# Tuning a minibinder against a Gluconacetobacter tail fiber assembly protein

The target was a tail fiber assembly protein from Gluconacetobacter.

Target sequence: MNTHTHRHFFSASENVFLAAAMRERYTVAGSWPEDAVGVTDEVYTVFGGQPPAGQIRGIAADGSPCWVNAPVVQLSLVDQARSALTRAQQTVWAEFGALGDAVPAVWIAYQRALRAIADGTDTASTALPAAPGTEGAR

Starting binder sequence: SPSMNREAEDVIIQLYLIRQEIEKSLGGRPYSDRLKKLLKKINILIPKFSRNPGKYSNLELEFYLIQTIRAVREELAKQ

Co-folded model of the target and the binder:
């Protein structure tokens, strides 16, 4: 029997909590998981809140939420590329643009390679390209 | 994190994990146009939730998360 008294649901397949009060929004979006099961407010309060330090929500063998050690989140190559691109743009302005100098081809190529990783066009790279040297060379 | 409300932190980690799932599933194959758009959406949501950690309830964050997870997994299943 569906327990209409549950205010919260949990989907093991999606690892998400869902509010009963938001059911219509999920239905309109077509995204209410078929495996959603009602959970107590206590389970939601514990596992729908902030994880303990170094942990994230995971799925126990019986489908219930639990705390697991956070995987090493490598800042994805995408995040690293976005950060490096921002720094590269600042360097290029400071070293060349602000001085009225042409941007060297190596810096143009570096920025394009970073952008391709950041926007998902380049999925083959496993590391960022090396930054060009800037010591006195123009 | 003292600068991040508790409701946003787990959702942000999950957004990072779904990006990682994309990379693992494709293994170097090119992304479809739909998947590139989803990646751009994820890359917008992460800083949006980080900059305003108290703006969204945890359940609203979970709602946005599941839309993203389902869309990514549907697209990966086509690949």
């Amino acid at each position: 029997m569906n327990t209409h008294t549950h205010r919260h649901f949990f989907s093991a397949s999606e690892n998400v909590f869902l509010a009963a009060a938001m059911r219509e929004r999920y239905t309109v979006a077509g995204s209410w998981p078929e495996d959603a099961v009602g959970v107590t407010d206590e389970v939601y309060t514990v596992f729908g809140g902030q994880p303990p330090a170094g942990q994230i929500r995971g799925i126990a063998a019986d489908g219930s939420p639990c705390w697991v050690n956070a995987p090493v989140v490598q800042l994805s190559l995408v995040d690293q590329a976005r950060s490096a691109l921002t720094r590269a743009q600042q360097t290029v302005w400071a070293e060349f643009g602000a001085l009225g100098d042409a941007v060297p081809a190596v810096w143009i190529a570096y920025q394009r390679a970073l952008r391709a990783i950041a926007d998902g066009t380049d999925t083959a790279s496993t590391a960022l390209p090396a930054a060009p040297g800037t010591e006195g060379a123009r | 994190s003292p600068s991040m409300n508790r409701e946003a932190e787990d959702v942000i980690i999950q957004l990072y994990l779904i990006r990682q799932e994309i990379e693992k599933s494709l293994g170097g194959r090119p992304y479809s146009d739909r998947l590139k758009k989803l990646l751009k959406k994820i890359n917008i949501l992460i800083p949006k939730f980080s900059r305003n950690p108290g703006k969204y309830s945890n359940l609203e964050l979970e709602f946005y998360l599941i839309q993203t997870i389902r869309a990514v997994r549907e697209e990966l299943a086509k690949q």

All structures and changes in binding described here were predicted by a computational model, and none was measured.

## Helix 3 and the target's Glu14 loop

The first variant combined Y31L and R73N. The binder's Tyr31, in a loop, had rested against target Thr123, while Arg73 on helix 3 had formed a salt bridge with target Glu14 and a hydrogen bond to the Ser13 backbone. The pair was predicted to be strongly deleterious, and the binder could not be placed reliably. Asparagine is short and uncharged, so it probably gave up the salt bridge, though losing the tyrosine may also have mattered.

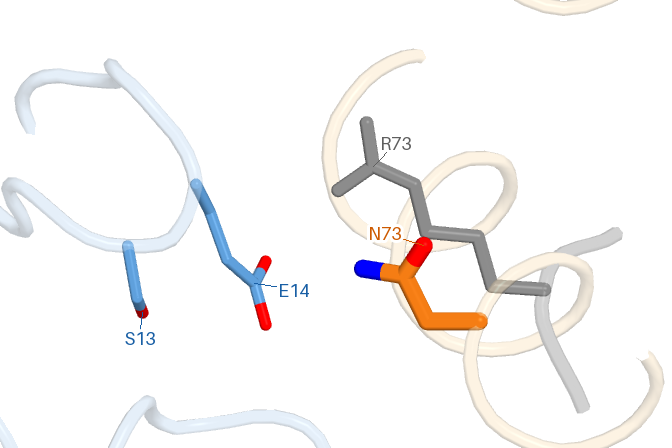
R73N beside target Ser13 and Glu14, with the old side chain in gray, the new one in orange and target residues in blue. Only one of the repeated predictions is pictured each time, with dashes for its possible hydrogen bonds; the text counts only contacts that most of the models share.

I69K changed a helix 3 isoleucine that had only grazed target Glu14 and Val16. This mutation was predicted to be strongly beneficial and became part of the parent sequence. Lys69 donated a hydrogen bond to the Glu14 backbone, and on helix 1 the binder's Asp10 and Ile13 gained contacts with target Ile56 and Pro71, respectively. A long side chain ending in an amine probably suited this loop because it could reach a backbone carbonyl that isoleucine could not bond to.

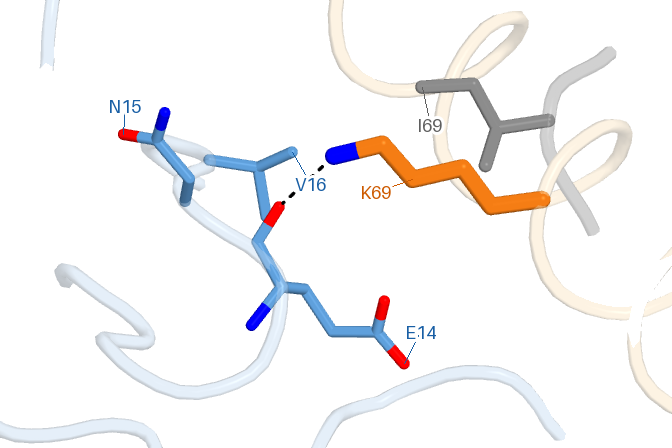
I69K with target Glu14, Asn15 and Val16.

## Charged contacts on helices 1 and 3

D10E came paired with E60Y. The binder's Asp10 had touched target Ile56 and held Arg57 through both a salt bridge and a backbone hydrogen bond, whereas Glu60 on helix 3 had only brushed target Met22 and Arg25. The predicted effect was highly deleterious, with no dependable bound structure. A longer acid at position 10 or a bulky ring at 60 could have disturbed the fit, but this variant could not separate the two.

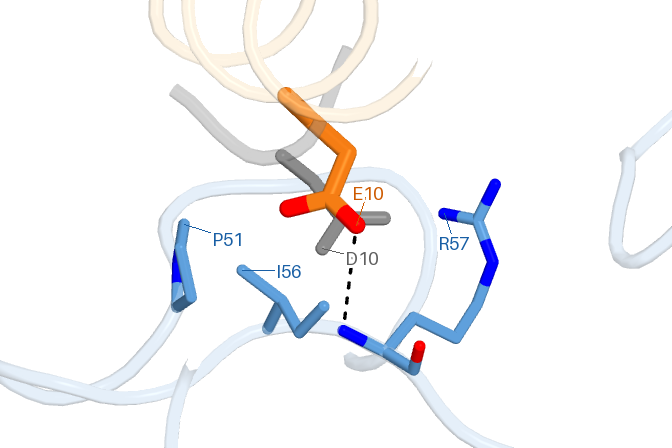
D10E near target Pro51, Ile56 and Arg57.

D10E appeared again with Q14N, which shortened a helix 1 glutamine lying just within reach of target Asn15 and Arg57. This combination was predicted to be neutral, and the parent sequence was kept. Glu10 preserved the aspartate's interactions and also touched target Pro51, while Asn14 made no lasting contact. Glutamate could evidently fit here, which suggested that E60Y had been the larger problem in the preceding variant.

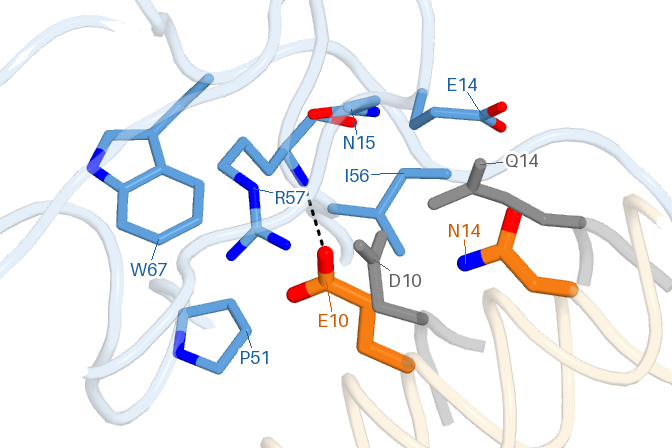
D10E and Q14N with target residues including Asn15, Pro51, Ile56 and Arg57.

R70D reversed the charge of a helix 3 arginine that had paired with target Glu14 and leaned on Ser31. On its own, it was predicted to be severely deleterious. No reliable complex emerged, most likely because a salt bridge had been replaced by a short acid facing another negative charge.

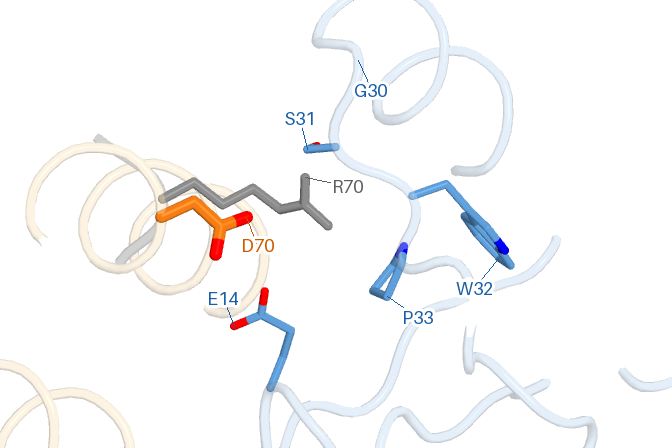
R70D laid onto the parent's pose, near target Glu14, Ser31 and Pro33.

On helix 1, I13V trimmed a side chain that had sat against target Ile56 and Pro71, and R19E reversed the charge of the partner of target Asp79. Together they were predicted to be strongly deleterious, leaving the binder's position uncertain. Repulsion between Glu19 and the target aspartate was a plausible cause, as was looser packing around the smaller valine.

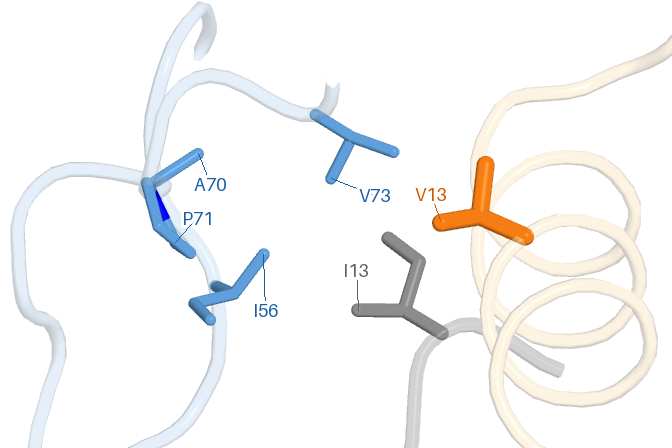
I13V with target Ile56, Ala70, Pro71 and Val73.

E62Q and R73E both lay on helix 3. The binder's Glu62 had contacted target Val16 and formed a salt bridge with Arg57, and its Arg73 had paired with target Glu14. The variant was predicted to be highly deleterious and gave no trustworthy bound arrangement. Glutamine keeps glutamate's shape without its charge, while Glu73 would put an acid near Glu14, so either mutation could have spoiled the charge matching.

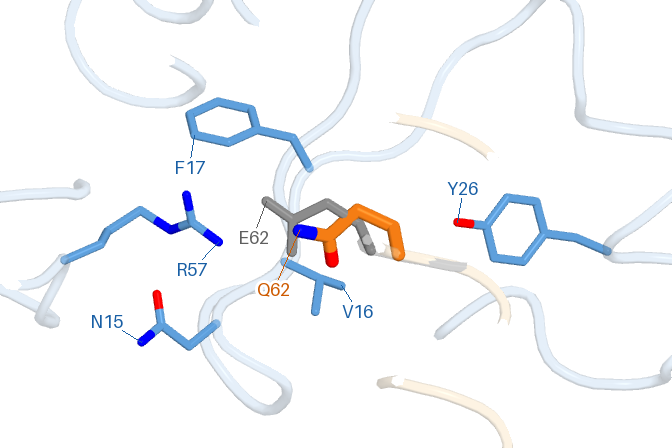
E62Q laid onto the parent's pose, near target Val16, Phe17 and Arg57.

## Nonpolar patches and their polar neighbors

F63I was combined with R70H. Phe63 on helix 3 had nestled among target Met22, Arg25, Tyr26 and Ala29, and the binder's Arg70 had engaged target Glu14 and Ser31. Here the prediction was strongly deleterious, without a dependable complex. Isoleucine lacks the broad face of a ring, and histidine is shorter than arginine and mostly uncharged, so both sites may have suffered.

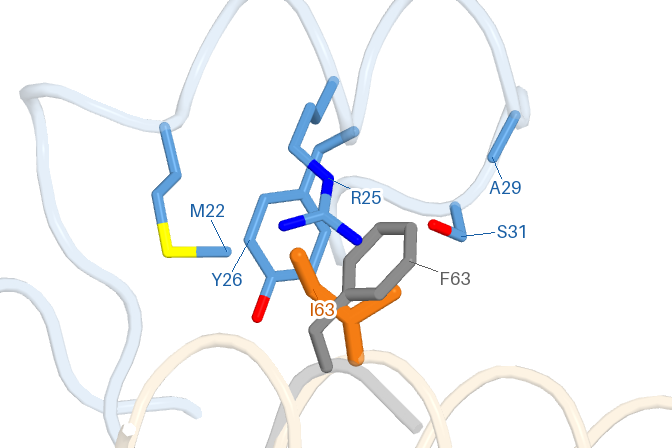
F63I laid onto the parent's pose, among target Met22, Arg25, Tyr26 and Ala29.

I13L moved the branch point of the binder side chain that lay against target Ile56 and Pro71. It was predicted to be deleterious. Leu13 only skimmed target Val73, the binder's Leu17 slid from target Pro71 to Val73, and its Asp10 lost the salt bridge to target Arg57. Because leucine and isoleucine are alike in size and hydrophobicity, shape was the likely reason.

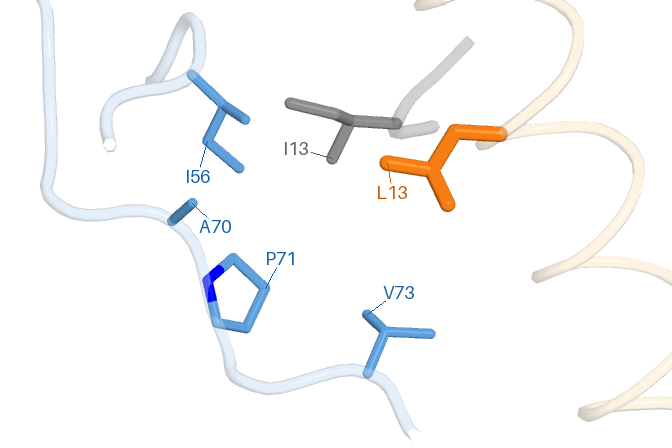
I13L beside target Ile56, Ala70, Pro71 and Val73.

F63A removed the binder ring that had contacted target Met22, Arg25, Tyr26 and Ala29. The mutation was predicted to be severely deleterious. Ala63 retained only a faint contact with Tyr26, the binder shifted, and its Gln67 lost a hydrogen bond to target Ser31. The ring probably both covered this patch and held helix 3 in position for its neighbors.

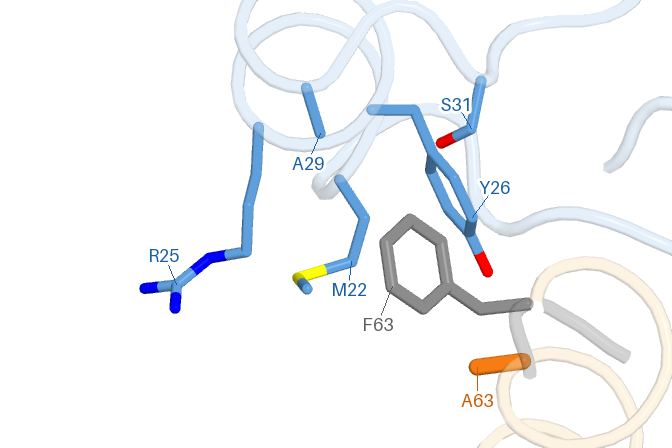
F63A with target Met22, Arg25, Tyr26, Ala29 and Ser31.

K69A cut back the binder lysine that had bonded to the backbone of target Glu14. The predicted result was strongly deleterious, and no reliable placement was found. Alanine, like the original isoleucine, has no side-chain hydrogen bond donor, which supported the idea that lysine's reach and charged tip were what counted.

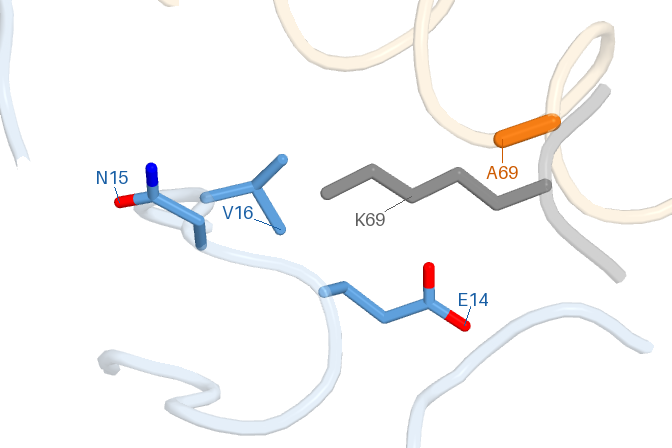
K69A near target Glu14, Asn15 and Val16.

L17M changed a helix 1 leucine that had touched target Pro71, and the accompanying R70G removed the side chain that had met target Glu14 and Ser31. This pair was predicted to be highly deleterious, with the binding mode unresolved. Glycine cannot form the salt bridge and tends to destabilize helices, making it a reasonable suspect, although the methionine was never tested alone.

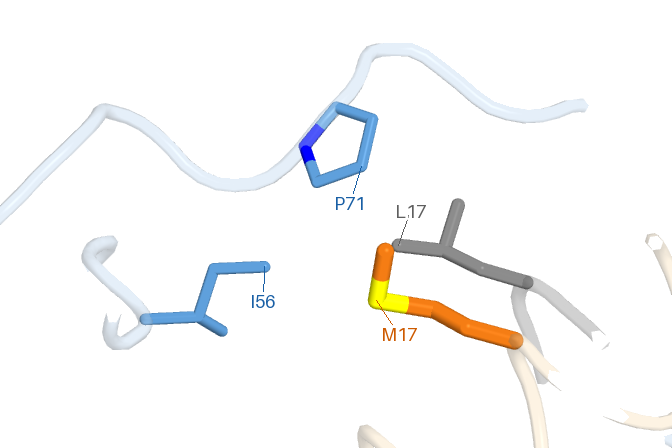
L17M beside target Ile56 and Pro71.

## Helix 2 and the target helix around Asp79

N43F and R51Y put two aromatic residues on helix 2. The binder's Asn43 had made glancing contact with target Val78, Arg82 and Ala118, and its Arg51 had no consistent partner. The combination was predicted to be deleterious. Phe43 settled against target Asp79 and Tyr51 hydrogen bonded to target Arg87, but the binder moved and its Asp10 lost the salt bridge with target Arg57. The new contacts may have come at the expense of the fit elsewhere.

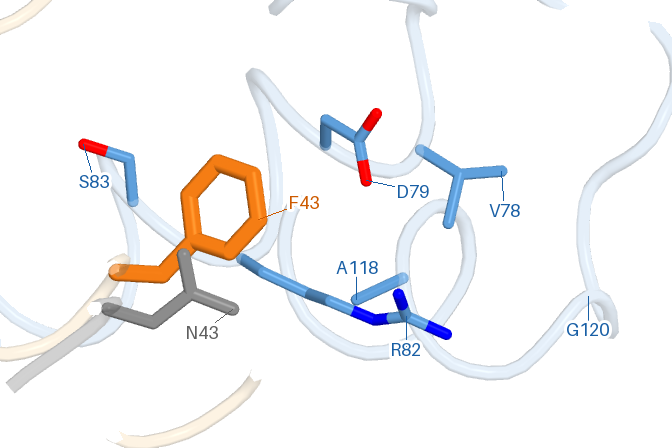
N43F with target residues including Val78, Asp79, Arg82 and Ala118.

Another variant joined D10E, at the binder's contact with target Ile56 and Arg57, to N43K, at its light contact with target Val78, Arg82 and Ala118. It too was predicted to be deleterious. Neither new side chain found a steady partner, and in the shifted complex the binder's Ile13 and Leu17 both left target Pro71. Since D10E had been tolerated alongside Q14N, a lysine near the positive Arg82 was a possible cause, but its effect was not isolated.

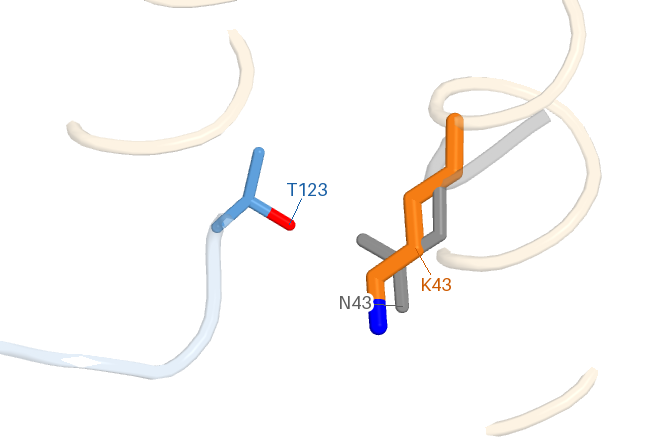
N43K with target Thr123, the parent binder laid onto the variant's pose.

R19K kept the positive charge that had paired with target Asp79, while S50E replaced a helix 2 serine with no regular target contact. The two were predicted to be beneficial, and both entered the parent sequence. Lys19 maintained the salt bridge, though close to the like charge of target Arg82. Glu50 hydrogen bonded to target Thr86 and made a backbone hydrogen bond with Gln90, and the binder's Gln20 reached the backbone of target Gln74. These additions perhaps outweighed the loss of the binder's Asp10 salt bridge and Ile13 packing, although neither mutation could be credited alone.

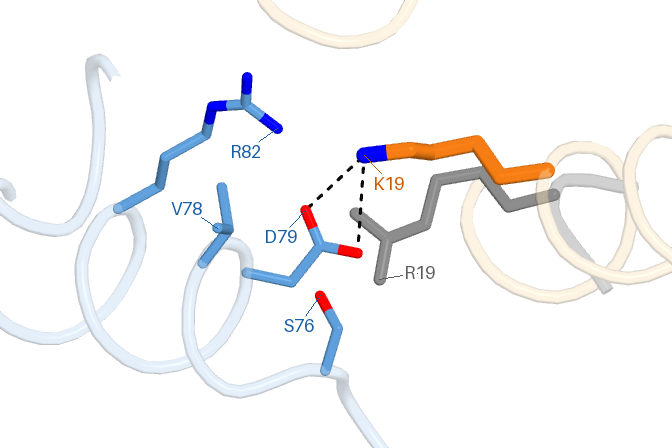
R19K near target Ser76, Val78, Asp79 and Arg82.

## The middle of helix 3 and the start of helix 1

F63D and K69E introduced two acids into helix 3, where Phe63 had lain against target Met22, Arg25 and Tyr26 and Lys69 had bonded to the target's Glu14 backbone. They were predicted to be strongly deleterious, and no credible complex formed. Aspartate would be costly to bury in place of a ring, and glutamate cannot donate the lysine's hydrogen bond. Both explanations agreed with the earlier alanine variants.

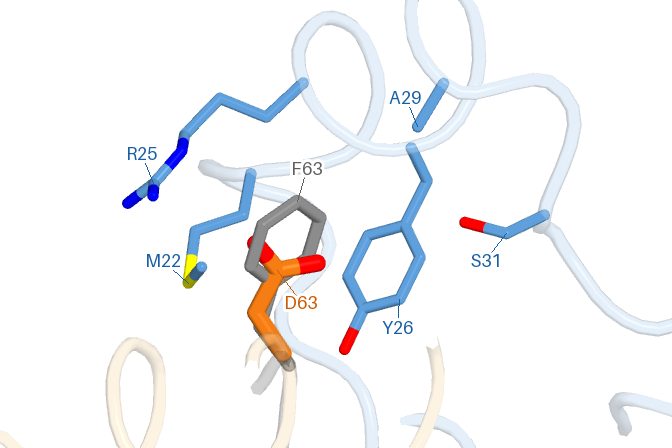
F63D laid onto the parent's pose, among target Met22, Arg25 and Tyr26.

E7F and D10S removed two acids from helix 1. The binder's Glu7 had touched target Gly49 and hydrogen bonded to the Gln50 backbone, while its Asp10 by now only rested against target Pro51. This variant was predicted to be beneficial, and both mutations were kept. Phe7 lay against target Gly48 and Pro51, Ser10 contacted target Ile56, and the binder's Arg6 gained contacts with target Pro51 and Pro52, including a hydrogen bond to the Pro51 backbone. Aromatic rings often sit well on glycine and proline, and the aspartate had already lost its salt bridge, so the exchange may have added packing at little cost. The separate contributions remained unknown.

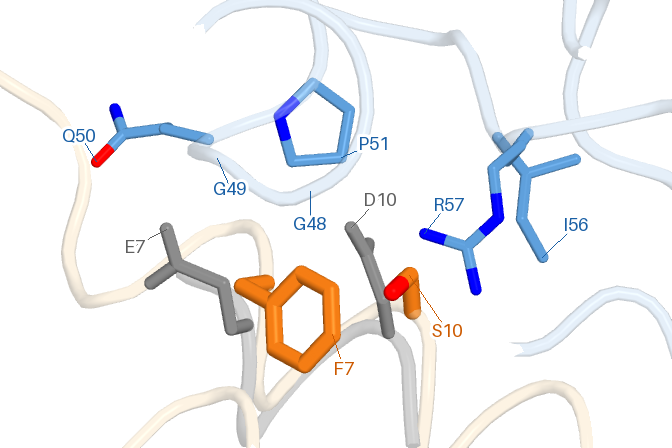
E7F and D10S with target residues including Gly48, Gln50, Pro51 and Ile56.

## What this target wants from a binder

The best design carried E7F, D10S, R19K, S50E and I69K. Its interface was modelled with confidence and predicted to be far better than that of the starting binder.

Final binder sequence: SPSMNRFAESVIIQLYLIKQEIEKSLGGRPYSDRLKKLLKKINILIPKFERNPGKYSNLELEFYLIQTKRAVREELAKQ

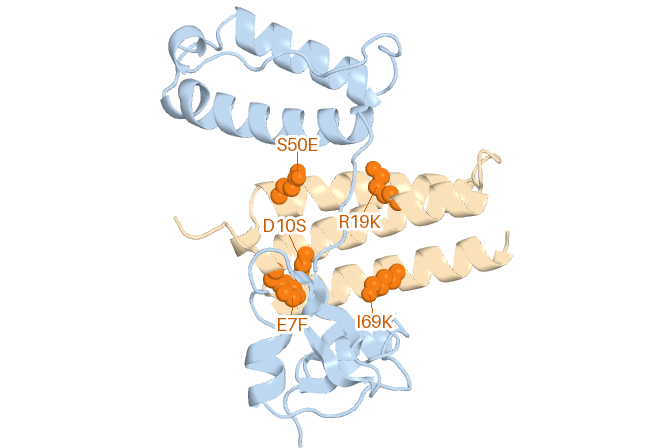
The whole final complex, with the target in pale blue, the binder in pale orange and side chains that differ from the start as orange spheres.

The predictions favored a helix 3 with a nonpolar center and charged flanks. Single mutations gave the clearest evidence for three binder residues: a large ring at 63 against target Met22, Arg25 and Tyr26, a lysine at 69 reaching the target's Glu14 backbone, and an arginine at 70 pairing with the Glu14 side chain. The binder's Glu62 and Arg73 added salt bridges to target Arg57 and Glu14, but were changed only in double mutants. Its Leu59 and Ile66 provided broad nonpolar contact and were never varied.

On helix 1, the predictions preferred isoleucine to leucine at 13. Paired mutations pointed toward a positive residue at 19 facing target Asp79 and an aromatic at 7 against target Pro51, with no strict need for an acid at 10. On helix 2, the favored designs had glutamate at 50 bonding to a target hydroxyl, which in the final complex belonged to Ser83.

The predictions disfavored acids facing target Glu14, small or charged replacements for the binder's Phe63, and the aromatic pair at 43 and 51, which gained local contacts while shifting the binder as a whole.